Side-chain swaps in a nanobody against an ArsR-family regulator

The starting design was a nanobody (VHH) of 116 residues, modelled against an ArsR-family transcriptional regulator from Betaproteobacteria, possibly a single domain of that protein. Nothing here was measured: every structure and every outcome is a prediction.

Target sequence: MHTNLPSHATDAAQVFERAAELFGLLSSPLRLRIVGELCRGELNVGQLQERIGATQSNMSQHLSVLYRAGVVARRRDGAQVHYRISHTGVSAICREVCIDIAIRDGLD

Starting nanobody: EVQLQASGGGLVQAGGSLRLSCAASRSISSFQLMGWYRQAPGKQRELVASITKYGSTFYPDSVKGRFAISRDNAENTVYLQMNSLKPEDTAVYYCNTVDKGAKEFWGQGTQVTVSS

This is the structural model for those sequences.
């Protein structure tokens, strides 16, 4: 029997599937660091590489994952490609989790 | 260690349609991302469609509204439906999968040629 209104359980299951997808995308420390840096503003690959210290190849692989999943957007500025967060929920989740871990580890 | 077999390319008139298939040697539900790239002679390989494990899709503006990616987990196959084809869509099309560690696996390409 279908109701005229979506059930809370059906909506919750769909929400949890999308959330699980997002958490899977964030399940890499490198991708979390990339998101963390981009939360402060748009950066190109060289600026990200300088701040994070990963190789250009490894950085590009993880940026590709974030781009293909719609977490970041990119734009070309001359010979450089700049990335920015395009998913506000991702930046909020990453910020809160990283702050909480830093507080717990730093206080004890 | 996944084998990807792309097929369905060919010659088509401008305005026509083609459907590409990418069969995987193991379950496609285990990959974080699946997608299609293309490379025209003298150009960089570019993403044309991506689909996540849970079915979210992404398209660059150049193909948005004309191309549609889908998957069939039971057949371990990813599809690319290409409509309203233009001569600039002429390229070798490659399917690709990506695991949780961002490691990419590539299939052999299939040629798509769109004549005016």
């Amino acid at each position: 029997m279908h109701t005229n209104l979506p059930s809370h359980a059906t909506d919750a299951a769909q929400v949890f599937e999308r959330a699980a997808e997002l958490f899977g995308l964030l399940s890499s420390p490198l991708r979390l660091r990339i998101v963390g840096e981009l939360c402060r503003g748009e950066l190109n690959v060289g600026q990200l590489q300088e701040r994070i210290g990963a190789t250009q190849s490894n950085m590009s692989q993880h940026l590709s994952v974030l781009y293909r999943a719609g977490v970041v957007a990119r734009r070309r500025d001359g010979a450089q490609v700049h990335y920015r967060i395009s998913h506000t929920g991702v930046s909020a989740i990453c910020r809160e989790v990283c702050i909480d871990i830093a507080i717990r580890d730093g206080l004890d | 260690e996944v084998q990807l077999q792309a097929s369905g390319g060919g010659l088509v008139q401008a305005g026509g349609s083609l459907r590409l298939s990418c069969a995987a040697s193991r379950s496609i539900s285990s990959f974080q991302l699946m997608g299609w790239y293309r490379q025209a002679p003298g150009k960089q390989r570019e993403l044309v469609a991506s689909i996540t494990k849970y079915g979210s899709t992404f398209y660059p503006d150049s193909v948005k509204g004309r191309f549609a990616i889908s998957r069939d987990n039971a057949e371990n196959t990813v599809y690319l439906q290409m409509n309203s084809l233009k001569p600039e869509d002429t390229a070798v099309y490659y399917c690709n999968t990506v695991d949780k560690g961002a490691k990419e696996f590539w299939g052999q390409g299939t040629q798509v040629t769109v004549s005016s």

Residues are numbered sequentially along each chain, without an antibody numbering scheme. The nanobody sat across a helical surface of the target. Its Tyr37, Ser50 and Asn96 hydrogen-bonded to the target's Arg68, with Leu47 and Phe58 alongside and Phe58 also meeting the target's Tyr67. In CDR1, Gln32 rested on the target's Leu25, and Leu33 on its Val65, Arg68 and Ala69. In CDR2, Thr52 and Ser56 hydrogen-bonded to the target's Glu21, with Tyr54 lying along the same helix. In CDR3, Lys100 made a backbone hydrogen bond with the target's Arg31, and Ala102 lay against its Gln61 and His62.

Each candidate carried one or two swaps in the nanobody and was compared with the template, the best design up to that point.

1. L33G, in CDR1, gave a far poorer predicted binder. Leu33 had covered the target's Val65, Ala69 and Arg68, and with glycine there the nanobody could not be placed reliably. Removing the side chain probably left a nonpolar patch uncovered in the middle of the site and loosened the loop. The starting design remained the template.

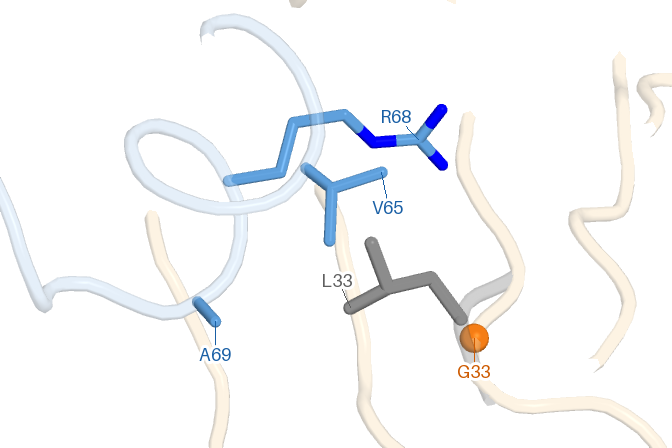
L33G laid onto the earlier design's pose beside the target's Val65, Arg68 and Ala69, with the old side chain gray, the new one orange and target residues blue. These views use one predicted model apiece and draw its polar contacts as dashes; the text goes by what most predictions agree on, which may be fewer bonds.

2. Y54S, in CDR2, outperformed the template in silico. Tyr54 had lain over the target's Glu17, Ala20 and Glu21, with a backbone hydrogen bond to Arg18. Ser54 nestled against Arg18 and Glu21, hydrogen-bonding to Glu21 through both side chain and backbone, and to the target's Gln14 through the backbone. The nanobody's Lys53 gained a backbone bond to Glu21, while Ser56 lost its bond there. A small hydroxyl side chain seemed to suit this charged helix better than a ring, letting the loop close around the carboxylate. This candidate became the template.

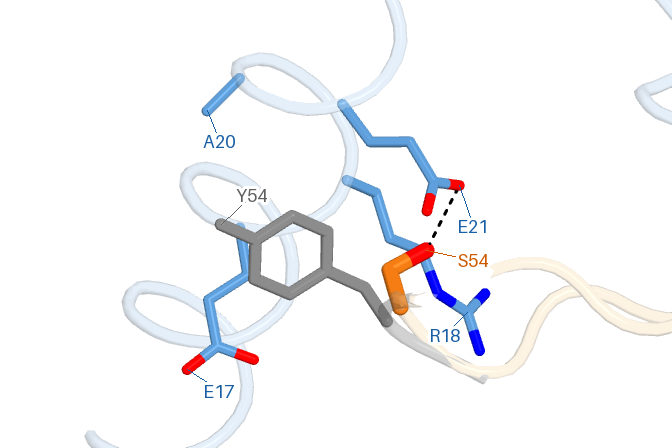
Y54S with the target's Glu17, Arg18, Ala20 and Glu21.

3. E104D, in CDR3, was computed to be unfavorable. Glu104 had only grazed the target's Ser64, whereas Asp104 formed a salt bridge with its Arg68, and the nanobody's Val98 moved against Val65 and Arg68. However, Ser50 lost its hydrogen bond to Arg68, Thr52 left the target's Ala69, and Ser54 lost its bond to Gln14. The new charge pair may have drawn the arginine away from existing partners at a net cost. The swap was dropped.

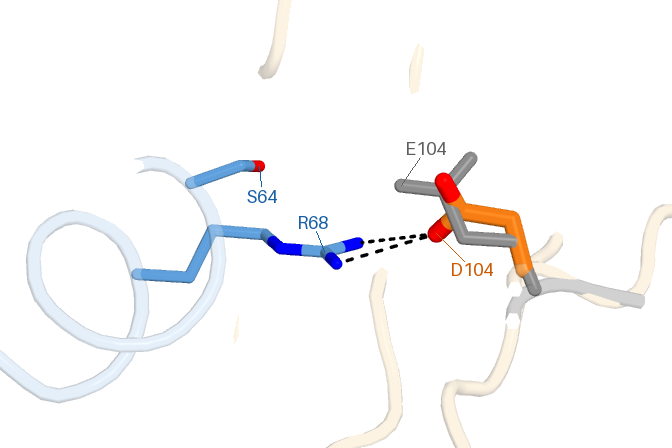
E104D with the target's Ser64 and Arg68.

4. F58W in CDR2 and A102Y in CDR3 together were expected to make a much weaker binder. Phe58 had rested against the target's Tyr67, and Ala102 against its Gln61 and His62. The candidate yielded no trustworthy model of the complex, so its new contacts could not be read. Both swaps added bulk at existing contacts, and either could have caused crowding. Neither was kept.

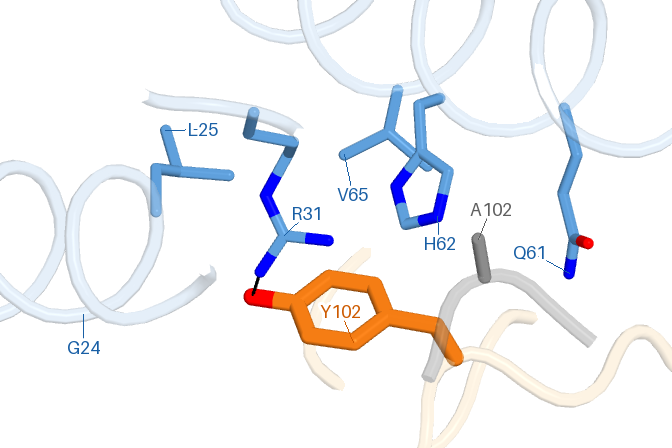
A102Y among the target's Gly24, Leu25, Arg31, Gln61, His62 and Val65.

5. S54N in CDR2, paired with A102Y, underperformed in silico by a wide margin. Again no dependable binding geometry emerged. Asparagine may have upset the hydrogen bonds between Ser54 and the target's Glu21. Tyrosine at 102 was common to this candidate and the previous one, which made it a suspect, but it was never tried alone. The template stood.

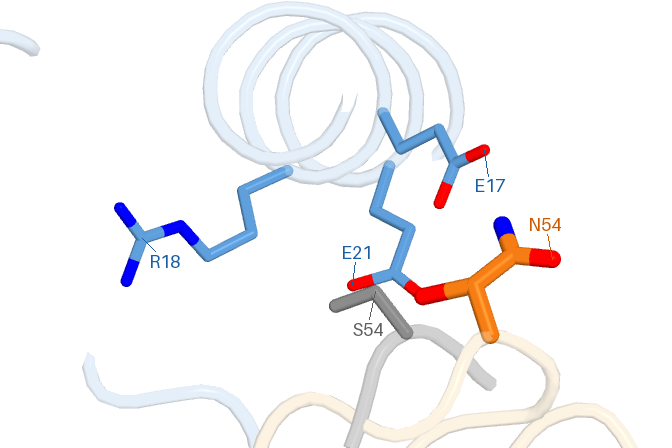
S54N with the target's Glu17, Arg18 and Glu21.

6. Combining S54G in CDR2 with G101A in CDR3 produced a poorer predicted binder. Gly54 kept a backbone bond to the target's Glu21 but lost serine's side-chain bond, its close fit against Arg18 and Glu21, and the bond to Gln14. The nanobody's Leu33 also slipped off the target's Ala69. Ala101, like the glycine before it, only brushed the target's His62. The contacts pointed to the missing hydroxyl, though the swaps were not separated. Both were discarded.

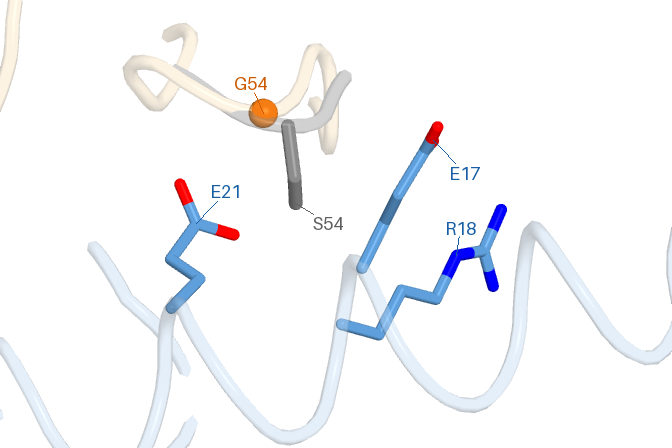
S54G with the target's Glu17, Arg18 and Glu21.

7. With A102E, in CDR3, the nanobody was expected to be a weaker binder. Glu102 made a salt bridge with the target's Arg31 and a backbone bond to its Gln61, but gave up alanine's snug contact with Gln61 and His62. Farther away, Ser50 lost its bond to the target's Arg68 and Ser54 its bond to Gln14. The longer side chain may have shifted the whole nanobody, costing more than the charge pair returned. Alanine stayed.

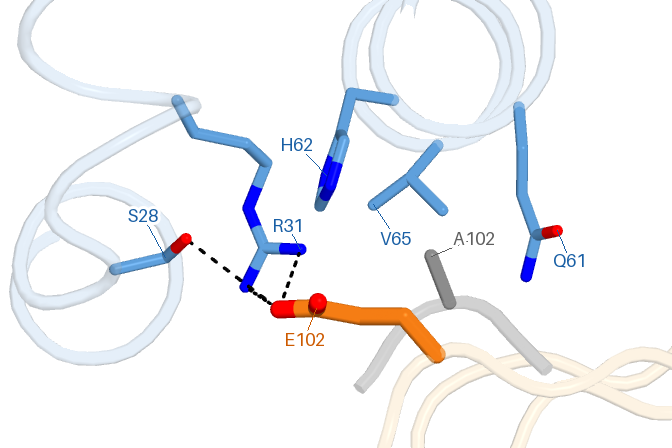
A102E with the target's Ser28, Arg31, Gln61, His62 and Val65.

8. M34N in CDR1 and S50T in CDR2 were jointly computed to be strongly unfavorable. Met34 had made only marginal contact with the target's Arg68, while Ser50 had lain against it and hydrogen-bonded to it. No reliable arrangement was found for the candidate. Threonine's extra methyl group might have crowded the arginine, or a polar residue at 34, which usually points into the nanobody's core, might have disturbed the fold. The template was unchanged.

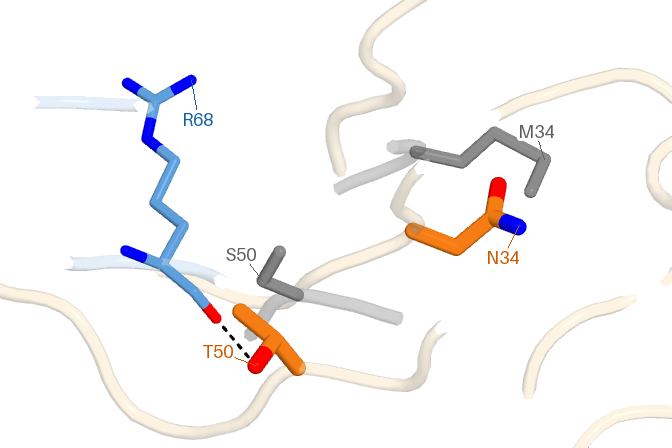
S50T and M34N with the target's Arg68.

9. G35N, at the end of CDR1, made a much poorer predicted binder. Gly35 had been just within reach of the target's Arg68, and with asparagine there the complex could not be modelled with confidence. Glycine probably contributed by leaving room for the arginine to reach its hydrogen-bond partners, room that a side chain would take up. Glycine was retained.

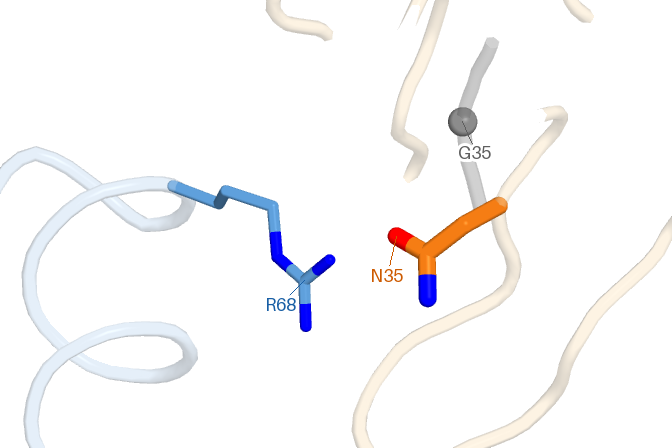
G35N with the target's Arg68.

10. Q32I in CDR1, together with N96E in CDR3, was expected to give a stronger binder. In the template, Gln32 only skimmed the target's Leu25, Arg31 and Val65, whereas Ile32 settled against Val65, pairing nonpolar surfaces. Glu96 turned asparagine's hydrogen bond with the target's Arg68 into a salt bridge. Unlike Asp104, it added charge at a position that already engaged the arginine, and Ser50 kept its bond. The nanobody's contacts from Leu33 to Ala69 and from Ser54 to Gln14 were lost, so these appeared dispensable. The gain could not be divided between the swaps, and both entered the template.

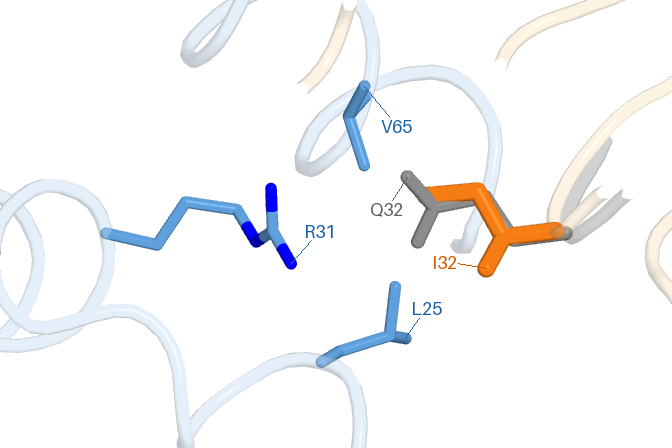
Q32I with the target's Leu25, Arg31 and Val65.

11. The candidate carrying F58M in CDR2 and K100N in CDR3 was a better predicted binder. Met58 kept phenylalanine's contact with the target's Tyr67 and also lay against its Arg68, perhaps because a flexible chain could follow both surfaces. Asn100 kept the backbone bond to the target's Arg31 and added a side-chain hydrogen bond to it. Removing lysine's positive charge near an arginine may also have helped. Either swap could have supplied the gain, and the pair was carried forward as the new template.

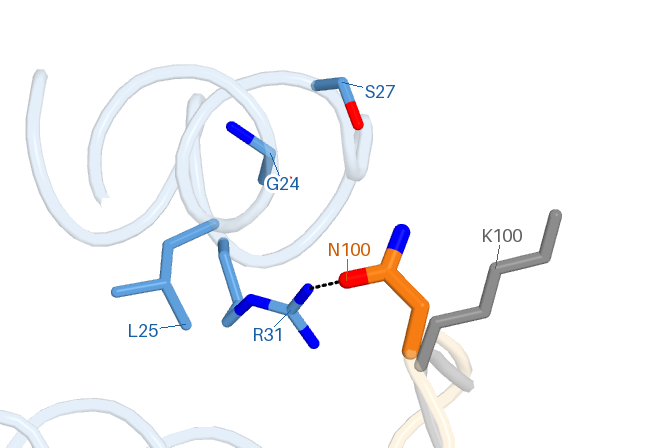
K100N with the target's Gly24, Leu25, Ser27 and Arg31.

12. K53R, in CDR2, left predicted binding about the same. Arg53 made the same backbone hydrogen bond to the target's Glu21 as Lys53 had. Because that contact ran through the main chain, exchanging one long basic side chain for another probably mattered little. The template kept lysine.

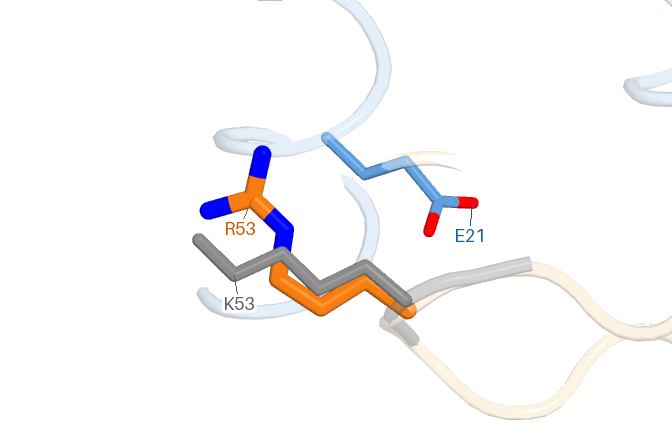
K53R with the target's Glu21.

13. K53P in CDR2, combined with A102N in CDR3, underperformed badly in silico. Proline has no backbone NH to donate, and the bond from position 53 to the target's Glu21 disappeared. Asn102 stayed against the target's His62 and hydrogen-bonded to its Arg31, but lost contact with Gln61. Meanwhile the nanobody's Asn100 lost its bonds to Arg31, as though displaced by the new neighbor. With damage at both ends of the site, neither swap could be singled out, and neither was adopted.

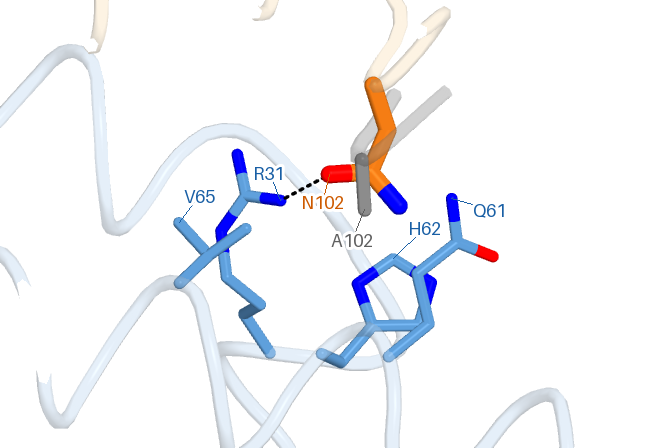
A102N with the target's Arg31, Gln61, His62 and Val65.

14. G101D, in CDR3, was computed to be roughly neutral. Asp101 made only glancing contact with the target's His62, as glycine had. The position seemed peripheral enough to accept a charged side chain without profiting from it. The template did not change.

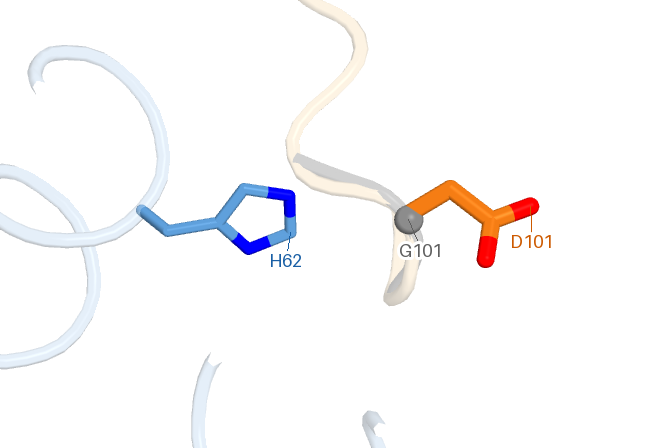
G101D with the target's His62.

15. I32V, in CDR1, performed on a par with the template in silico. The shorter valine gave up isoleucine's close contact with the target's Val65 and only brushed Val65 and Leu25. That contact therefore seemed to be worth little by itself, and either branched nonpolar residue served. Isoleucine remained.

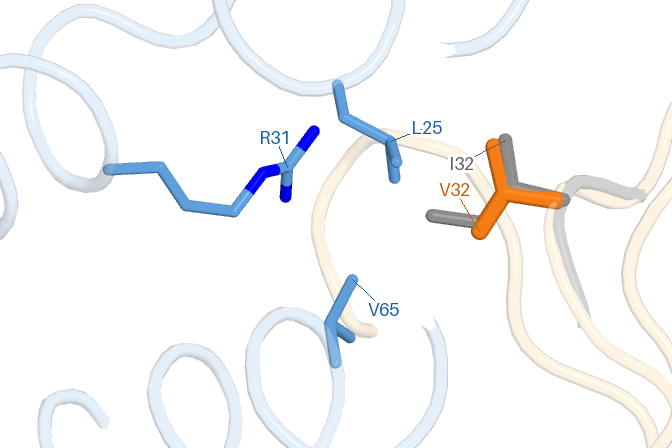
I32V with the target's Leu25, Arg31 and Val65.

16. M34W, in CDR1, made no appreciable difference to predicted binding. Despite its size, Trp34 was as marginal to the target's Arg68 as methionine had been. The side chain probably faced away from the interface, where another hydrophobic residue could be accommodated. The swap was not taken up.

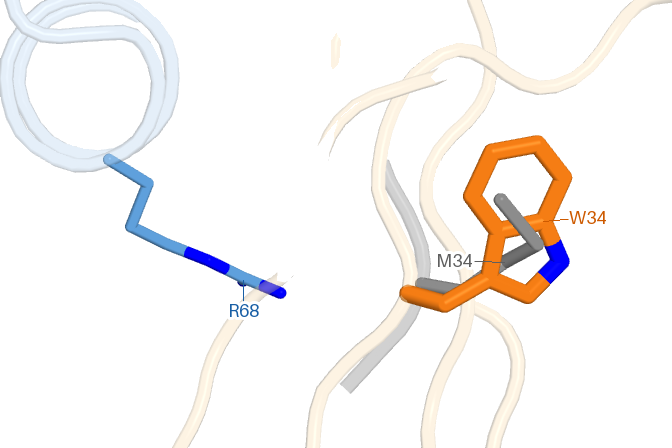
M34W with the target's Arg68.

17. I32V and G35S, both in CDR1, gave a candidate expected to be a weaker binder. Val32 again made only light contact with the target's Leu25 and Val65. Ser35 formed a new hydrogen bond to the target's Arg68, but the nanobody's Ser50 lost its own. Since I32V alone had been neutral, G35S was the likely cause. As with asparagine, a side chain at 35 appeared to intrude on the arginine's space, even when it could bond to it. The template was retained.

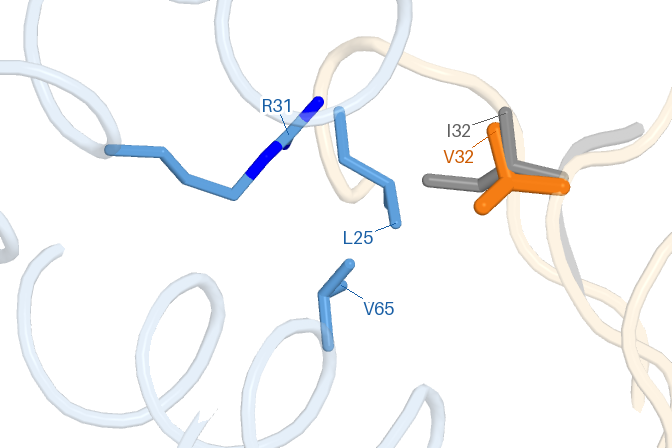
I32V with the target's Leu25, Arg31 and Val65.

18. V98N, in CDR3, was computed to be highly unfavorable. Val98 had only skimmed the target's Val65 and Arg68, and Asn98 made no lasting contact with the target, so direct contacts did not explain the size of the effect. The other losses were indirect: the nanobody's Ile32 left Val65, Asn100 lost its backbone bond to Arg31, and Ala102 left Gln61. Valine may have been supporting the shape of CDR3 and its fit against CDR1. The swap was set aside.

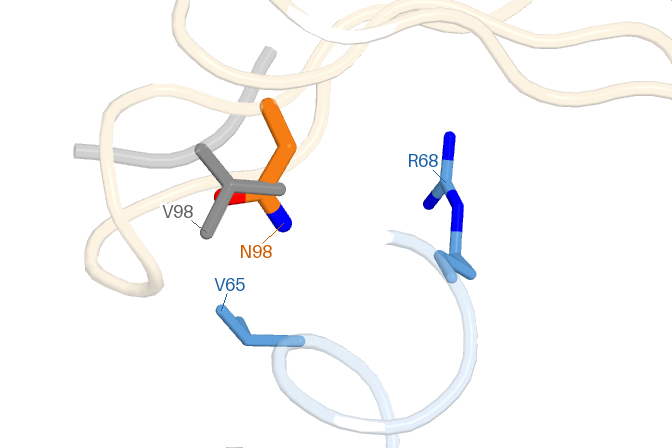
V98N with the target's Val65 and Arg68.

The best design overall was candidate 11, which carried Q32I, Y54S, F58M, N96E and K100N. It was a far better predicted binder than the starting design, although its modelled interface was only moderately confident.

Final nanobody: EVQLQASGGGLVQAGGSLRLSCAASRSISSFILMGWYRQAPGKQRELVASITKSGSTMYPDSVKGRFAISRDNAENTVYLQMNSLKPEDTAVYYCETVDNGAKEFWGQGTQVTVSS

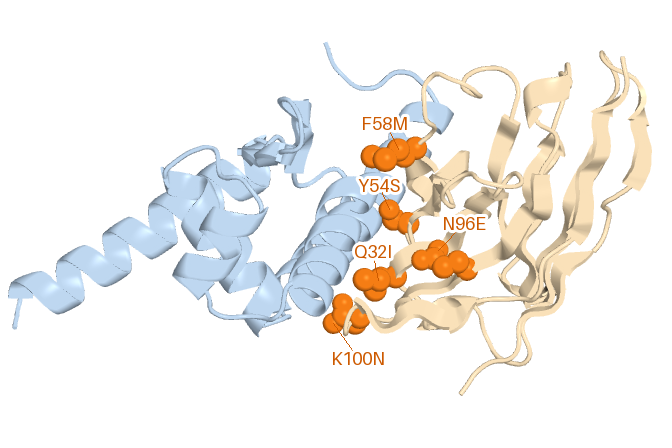
The final complex, with the target pale blue, the nanobody pale orange and the side chains that differ from the start shown as orange spheres.

On this target, the predictions favored a binder built around the target's Arg68. The nanobody surrounded it with hydrogen bonds from Tyr37 and Ser50, a carboxylate at 96, nonpolar cover from Leu33, Leu47 and Met58, and the space left by Gly35. Leu33 also covered the target's Val65, joined by a branched nonpolar residue at 32, and Met58 reached its Tyr67. The target's Glu21 was best served by small hydroxyl side chains at 52 and 54 and an intact backbone donor at 53. At the other end, the preferred design offered a neutral amide at 100 to the target's Arg31 and a small alanine at 102 to its Gln61 and His62, with Val98 apparently supporting the loop. The tested changes at 101, arginine at 53 and tryptophan at 34 made little difference on their own.

The predictions argued against stripping the side chain from 33, adding one at 35, making 98 polar, or enlarging 102, although only glutamate was tried there alone. They also argued against new salt bridges or hydrogen bonds that came at the expense of established ones, especially the bond from the nanobody's Ser50 to the target's Arg68.